# Mutating a nanobody against a Paenibacillaceae pullulanase

The starting design was a 118-residue nanobody, modelled against the strands and a neighboring helix of a Paenibacillaceae pullulanase, or possibly one domain of it. All structures here are predictions, and each verdict on binding was computed from them rather than measured.

Target: MFTITEFEVNKIKDPFGIVIGDRYEFRLDLDIEEDDELYTESGVYVRVIFRVDGEESSVVKYELHERGSGNYLDFDLEEEEEQFIESFCKENFSKWNQ

Starting nanobody: QVQLQESGGGLVQAGGSLRLSCAASGTKFVVNNMGWYRQAPGKEREFVATITYVRKTDYADSVKGRFTISRDNAKNTVYLQMNSLKPEDTAVYYCAVSFSLKSTDLYWGQGTQVTVSS

In silico complex, binder last:
Amino acid sequence: MFTITEFEVNKIKDPFGIVIGDRYEFRLDLDIEEDDELYTESGVYVRVIFRVDGEESSVVKYELHERGSGNYLDFDLEEEEEQFIESFCKENFSKWNQ
Amino acid sequence: QVQLQESGGGLVQAGGSLRLSCAASGTKFVVNNMGWYRQAPGKEREFVATITYVRKTDYADSVKGRFTISRDNAKNTVYLQMNSLKPEDTAVYYCAVSFSLKSTDLYWGQGTQVTVSS
């Protein structure tokens, strides 16, 4: 069980126009309850690749990482957690760093 | 510490409408669950409506079809549109939030009075 505390978003460059639609890379800092399986003292962030094509949008992939070390965490989010992440990205991709 | 500020309460005649608002501030956490509860004099606080960050909603049976909950995630604000108000809807209305998707820890506003006269 978690929520998001901070985020960064950058637009992925595609100078040759190979990929249909726009892609964004999110870094989502999580706040995780101590009794949750995901909890670490260092913290966790989620890296999300988010695609937008007109009105359609979706998460292409996500990765969980330990904050500080950057180490990949081999953990799958629950469906409700994935829906939360996707909705957050859909509402915030326009805030990318230029 | 999150702070919740309700507004929009007041006195209204039966059949009328009110729109309540509650803004959450003083937190960096994304608020997953937002909702409304109410307490009439001499009664226990009761559930009215809730909405998640992904806008999944739930309503008490007594308000279905008359009340509509919505939220503005950019403003961290939840709304309750109350239509076809009845004297039985008279209560102090409280905003409540929780941060994690499945957290049972609720944070409460100070309440706003709604009075429906006949």

Numbering runs sequentially along each chain, with no antibody scheme. The nanobody's CDR1 lay along the target's N-terminal strand, where binder V30 made backbone hydrogen bonds to target T3 and I4. CDR2 rested on the helix bearing target F84, S87, F88 and E91. CDR3 reached the target's N-terminus and the acidic residues around it.

A script chose the mutations, and each mutant was compared with the baseline, meaning the best design up to that point.

## K28G

With K28G in CDR1, predicted affinity was far lower. The lysine had packed against target T5, and without it the nanobody had no reliable pose. Glycine both removes the side chain and loosens the backbone, so it may have unsettled the loop that pairs with the target's strand. The starting design remained the baseline.

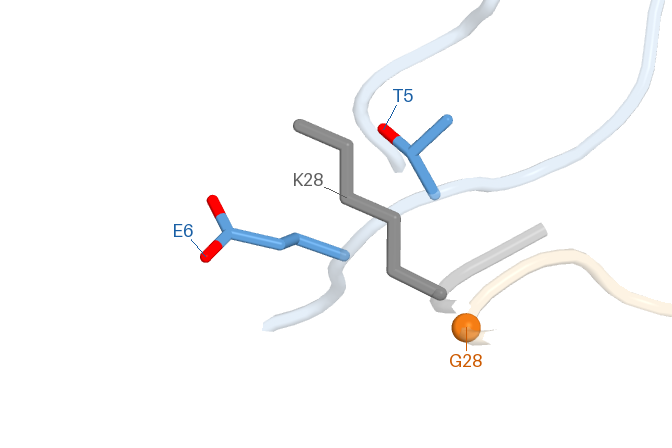
K28G near target T5 and E6, with the old side chain in gray, the new one in orange and target residues in blue. Here and below, any dashes link polar atoms that lie close in one sampled model; the text goes by what most predictions agree on, which may be fewer bonds.

## F29W+S100Y

Pairing F29W in CDR1 with S100Y in CDR3 gave higher predicted affinity. W29 covered the same target residues as the phenylalanine: T3, T5 and D31. The serine at 100 had touched target M1 and F2 and hydrogen-bonded to E33. Tyrosine extended that packing to T3, D31 and E33 and made its hydrogen bond to D31. Binder K102 also gained packing against target E80.

A ring tipped with a hydroxyl plausibly suits a strand surface with an acid on it, although this mutant could not separate the two mutations. Both entered the baseline.

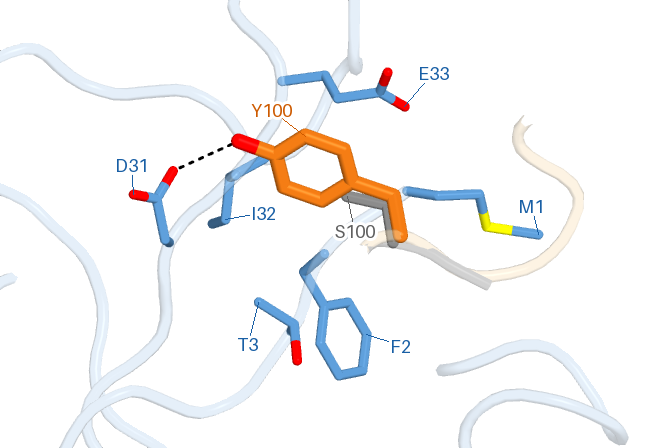
S100Y among target M1, F2, T3, D31, I32 and E33.

## Y100F

Removing that CDR3 hydroxyl with Y100F left predicted affinity much lower. The ring still lay against target F2, T3, D31 and E33, but it lost M1 and the hydrogen bond to D31. The pose shifted as well: binder W29 left target T5, and binder N32 lost its hold on T3 and F84. The hydroxyl seemed to help position the whole nanobody, and tyrosine stayed.

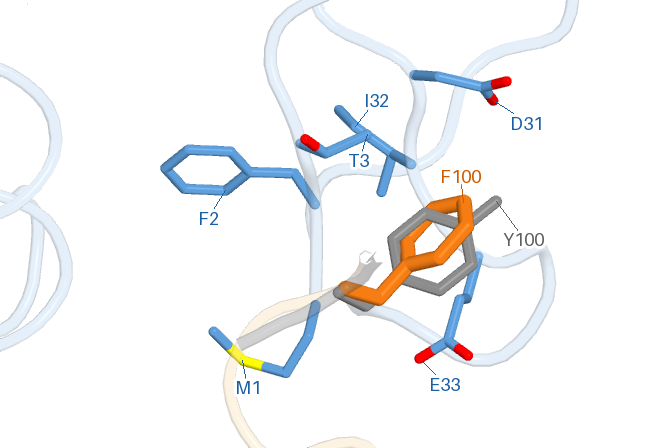
Y100F with target M1, F2, T3, D31, I32 and E33.

## R55D

Predicted affinity fell steeply for R55D in CDR2. The arginine had formed a salt bridge with E91 on the target's helix, while the mutant had no dependable placement. Aspartate would remove that attraction and put a negative charge near the glutamate, a likely reason for the loss. The baseline kept R55.

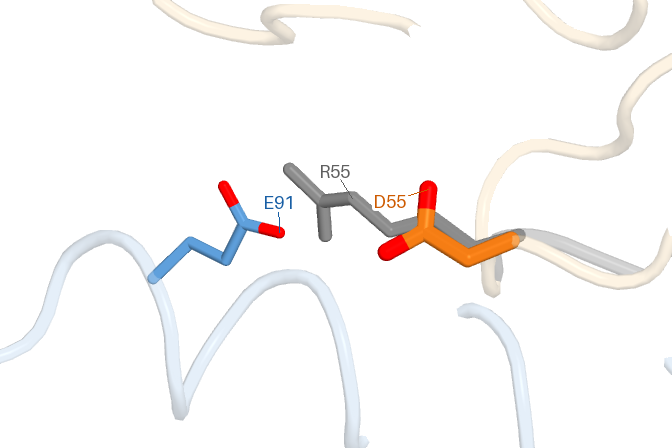
R55D and target E91, with the mutant laid onto the earlier pose.

## Y53W

Y53W, also in CDR2, left predicted affinity about the same. Tyrosine had packed on target F84, S87 and F88. Tryptophan kept company with both phenylalanines and hydrogen-bonded to S87, while binder F99 picked up a backbone hydrogen bond to target T3. This aromatic patch of helix apparently accepted either ring, but the new bonds brought no clear gain, so Y53 stayed.

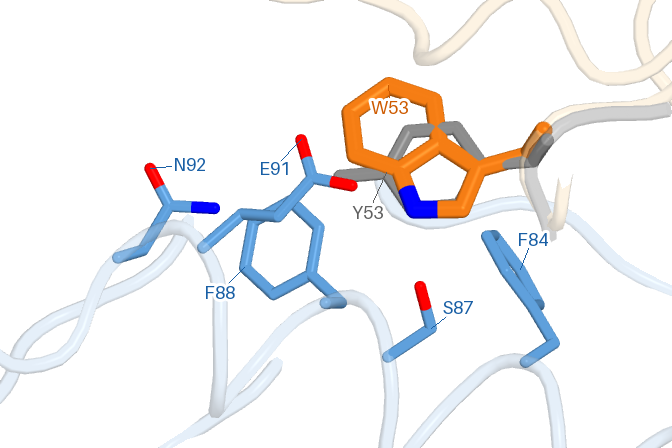
Y53W beside target F84, S87, F88, E91 and N92.

## N32D

The CDR1 mutation N32D produced far lower predicted affinity. Asparagine had linked the target's strand and helix by hydrogen-bonding to T3 and packing on F84. The mutant could not be placed with confidence. Aspartate has nearly the same shape, but its side chain cannot donate a hydrogen bond, and its charge is probably costly beside a phenylalanine on an acidic target. It was not carried forward.

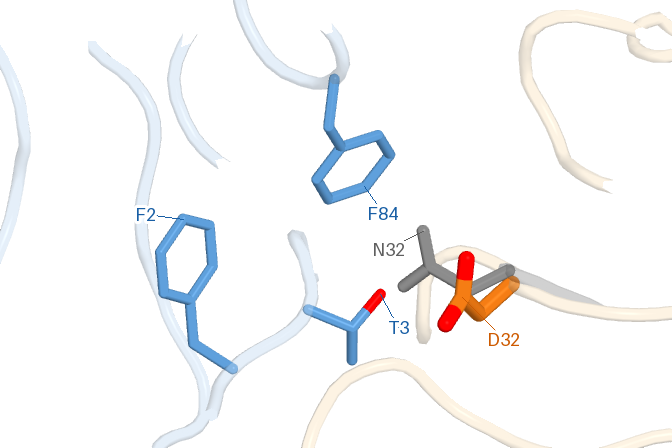
N32D laid onto the earlier pose, near target F2, T3 and F84.

## L101I

For L101I in CDR3, predicted affinity was far higher. Leucine had packed against target M1, E81 and F84. Isoleucine kept these contacts, added packing on F2 and formed a backbone-to-backbone hydrogen bond with it.

The two side chains are isomers, so shape is the likely explanation. Isoleucine branches close to the backbone and favors an extended chain, which may have helped CDR3 line up with the target's strand. I101 joined the baseline.

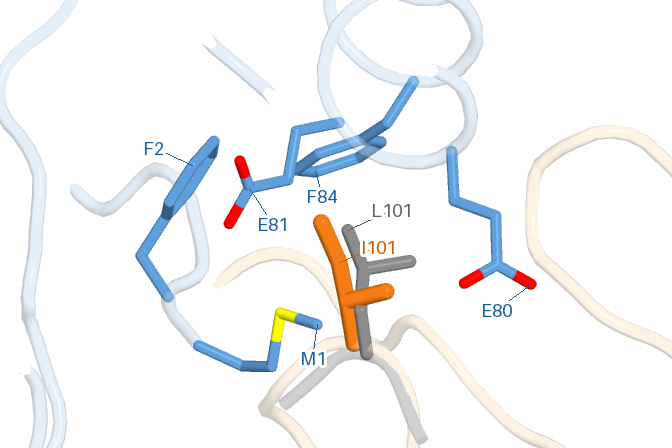
L101I with target M1, F2, E80, E81 and F84.

## L106W

Farther along CDR3, L106W gave higher predicted affinity. Neither leucine nor tryptophan touched the target consistently, and a hydrogen bond from binder K56 to target Q83 disappeared. The contacts do not explain the gain, though the larger ring might have supported the loop's shape. The baseline now carried F29W+S100Y+L101I+L106W.

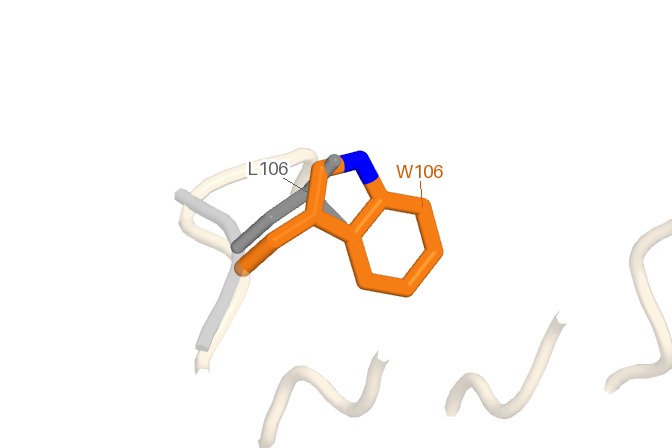
L106W, with no target residue close enough to be drawn.

## Y100S

Restoring the original CDR3 serine with Y100S made predicted affinity much lower. Tyrosine had lain across target F2, T3, D31 and E33 and hydrogen-bonded to D31, whereas the mutant found no convincing pose. Serine also has a hydroxyl, but presumably lacks the reach and surface to do the same job. Because W29 was still present, this showed that Y100 mattered in its own right in this baseline, and it was retained.

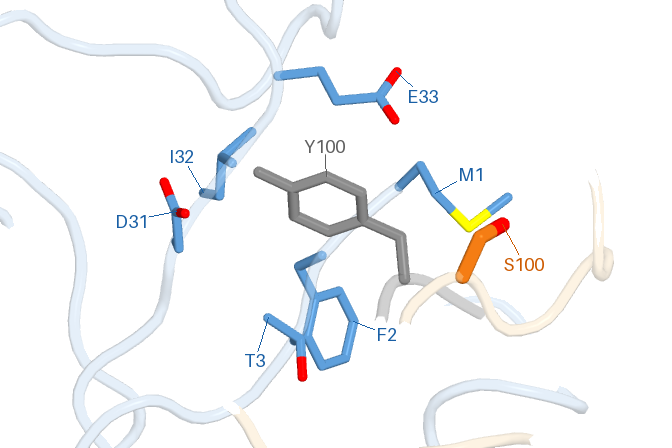
Y100S near target M1, F2, T3, D31, I32 and E33.

## N32G+Y53H

Predicted affinity dropped sharply when N32G in CDR1 was combined with Y53H in CDR2. No trustworthy pose emerged. Glycine removed the side chain that had contacted target T3 and F84, and histidine offered a smaller, more polar ring to F84, S87 and F88. Either mutation, or both, could have been responsible, and neither was kept.

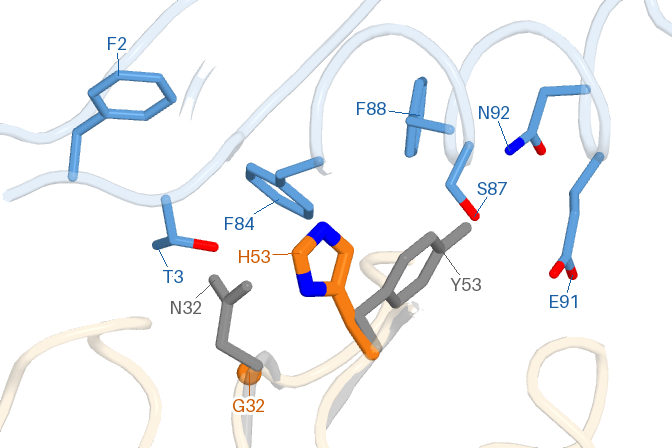
N32G+Y53H laid onto the earlier pose, with target F2, T3, F84, S87, F88, E91 and N92.

## K28N+W29K

The neighboring CDR1 mutations K28N+W29K made little difference to predicted affinity. In this baseline, K28 formed a salt bridge with target E6; asparagine gave that up and packed on T5. Lysine at 29 lost the tryptophan's contact with target T5, but kept T3 and D31 and formed a salt bridge with the latter. Binder V54 lost its packing on target Q83, and binder I101 lost its backbone bond to F2.

The new salt bridge may have offset these losses. At least as a pair, the lysine at 28 and the ring at 29 were replaceable. The baseline did not change.

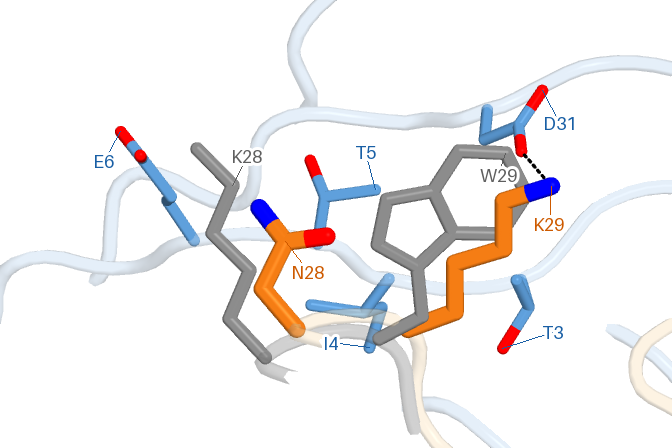
K28N+W29K alongside target T3, I4, T5, E6 and D31.

## Y100F with I101 and W106

Tried on the current baseline, Y100F again gave lower predicted affinity, though by a smaller margin. The nanobody adopted a different pose. Instead of sitting on target F2, T3, D31 and E33, the CDR3 ring packed on target E25, R47, V48, I49, K61, Y62 and E63. Losing the hydrogen bond to D31 had now disturbed the placement in two backgrounds, suggesting that it helped specify the site. Y100 was kept.

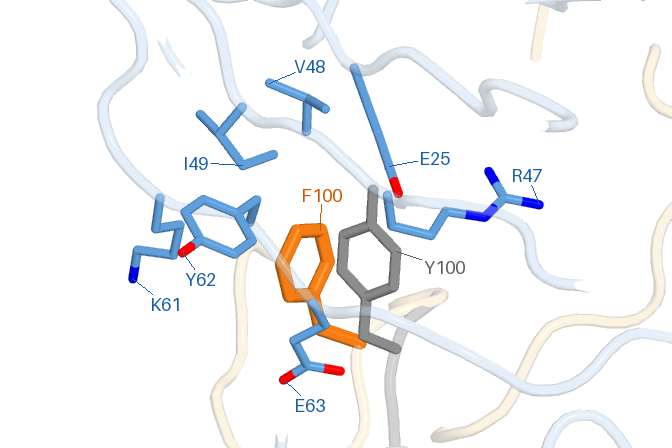
Y100F with target E25, R47, V48, I49, K61, Y62 and E63, the old binder laid onto the new pose.

## Y100R

At the same CDR3 position, Y100R lowered predicted affinity. Arginine replaced the hydrogen bond to target D31 with a salt bridge and packed on M1, F2 and E33, but lost the tyrosine's packing on T3 and D31. Binder F99 gained a backbone hydrogen bond to target T3, while binder K28 stopped packing on E6.

Taken together, serine, phenylalanine and arginine suggested that this spot needed both a rigid ring and a polar tip. The baseline kept tyrosine, which supplied both.

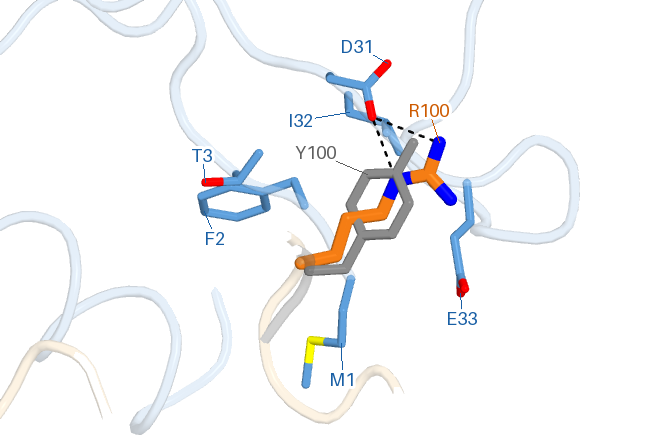
Y100R among target M1, F2, T3, D31, I32 and E33.

## I101Q

Much lower predicted affinity followed I101Q in CDR3. Isoleucine had packed on target M1, F2, E81 and F84 and bonded to the backbone of F2, but the mutant had no well-defined position on the target. Glutamine is flexible and polar, probably a poor match for a largely hydrophobic spot that had accepted leucine and favored isoleucine. I101 remained.

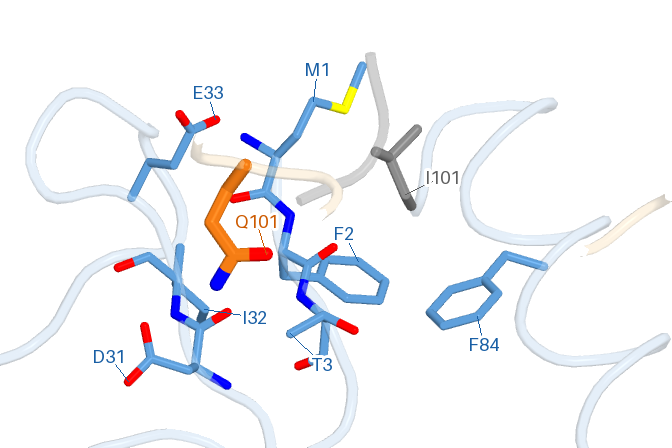
I101Q laid onto the earlier pose, near target M1, F2, T3, D31, I32, E33 and F84.

## K102V

K102V, the next position in CDR3, also sent predicted affinity far lower. Lysine had packed on target M1 and E80 and formed a salt bridge with E80. With valine, the pose was too uncertain to interpret. A short, uncharged side chain cannot replace that salt bridge, which may account for the loss. The lysine stayed.

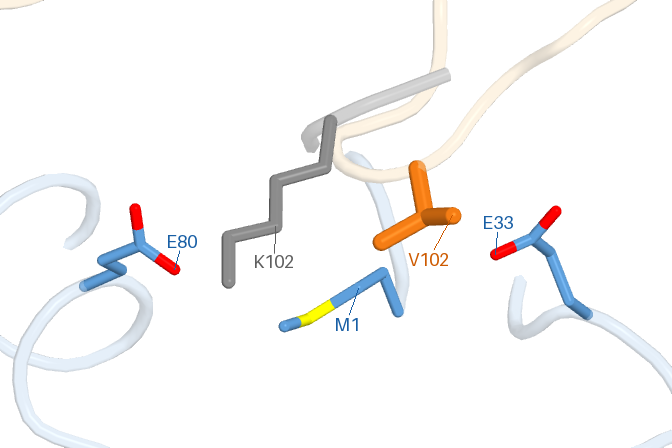
K102V laid onto the earlier pose, with target M1, E33 and E80.

## N32L+Y53K

Combining N32L in CDR1 with Y53K in CDR2 resulted in far lower predicted affinity. The nanobody took a different pose, in which neither new residue made steady contact with the target. Leucine could not reproduce the asparagine's hydrogen bond to target T3, and lysine had no ring to lay against F84 and F88. Their separate effects were unknown, and both were dropped.

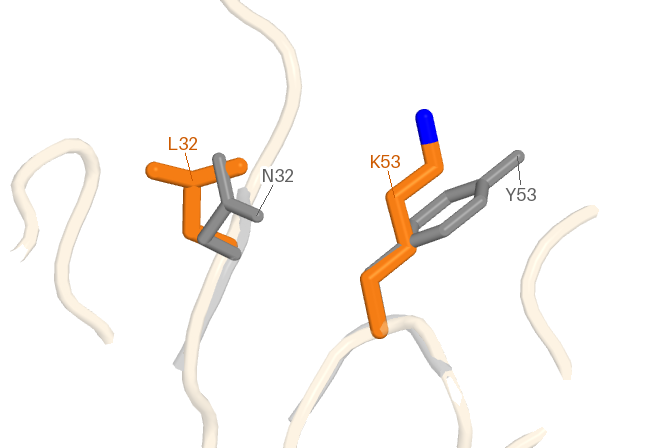
N32L+Y53K with the old binder laid onto the new pose and no target residue close enough to be drawn.

## What this target wants from a binder

The best design overall was F29W+S100Y+L101I+L106W, with a confidently modelled interface and far higher predicted affinity than the start.

Final nanobody: QVQLQESGGGLVQAGGSLRLSCAASGTKWVVNNMGWYRQAPGKEREFVATITYVRKTDYADSVKGRFTISRDNAKNTVYLQMNSLKPEDTAVYYCAVSFYIKSTDWYWGQGTQVTVSS

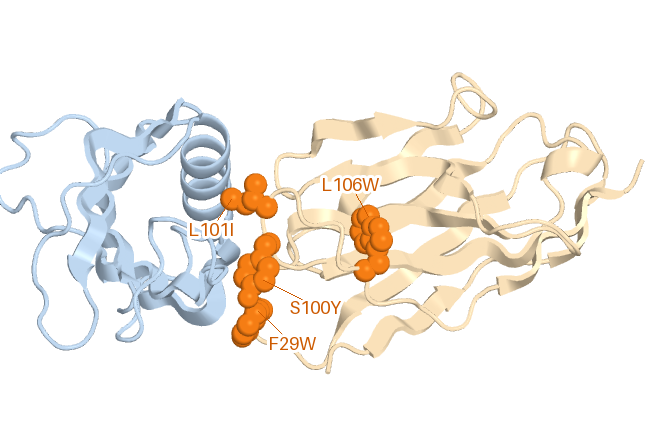
The final complex, with the target in pale blue, the binder in pale orange and the side chains that differ from the start as orange spheres.

Along the target's strands, the predictions favored tyrosine at binder position 100, packing on F2 and T3 and hydrogen-bonding to D31. Next to it they favored isoleucine at 101, nestled among target M1, F2 and F84. Binder V30 supplied backbone pairing with target I4, though it was never mutated. They also favored the neutral amide of binder N32, between target T3 and F84.

On the helix, the predictions favored a large aromatic at binder 53, either tyrosine or tryptophan, and positive charges at binder 55 and 102, facing target E91 and E80. Tryptophan at binder 106 helped without a steady contact. Binder positions 28 and 29 allowed some freedom, and W29's own contribution was never isolated. Binder D105 sat near the like-charged target E33, a possible weakness that went untested.

Among binder mutations, the predictions argued against glycine at 28, aspartate at 32 or 55, glutamine at 101, valine at 102, and replacing N32 and Y53 together. At 100, they favored keeping ring and hydroxyl together, even over a new salt bridge.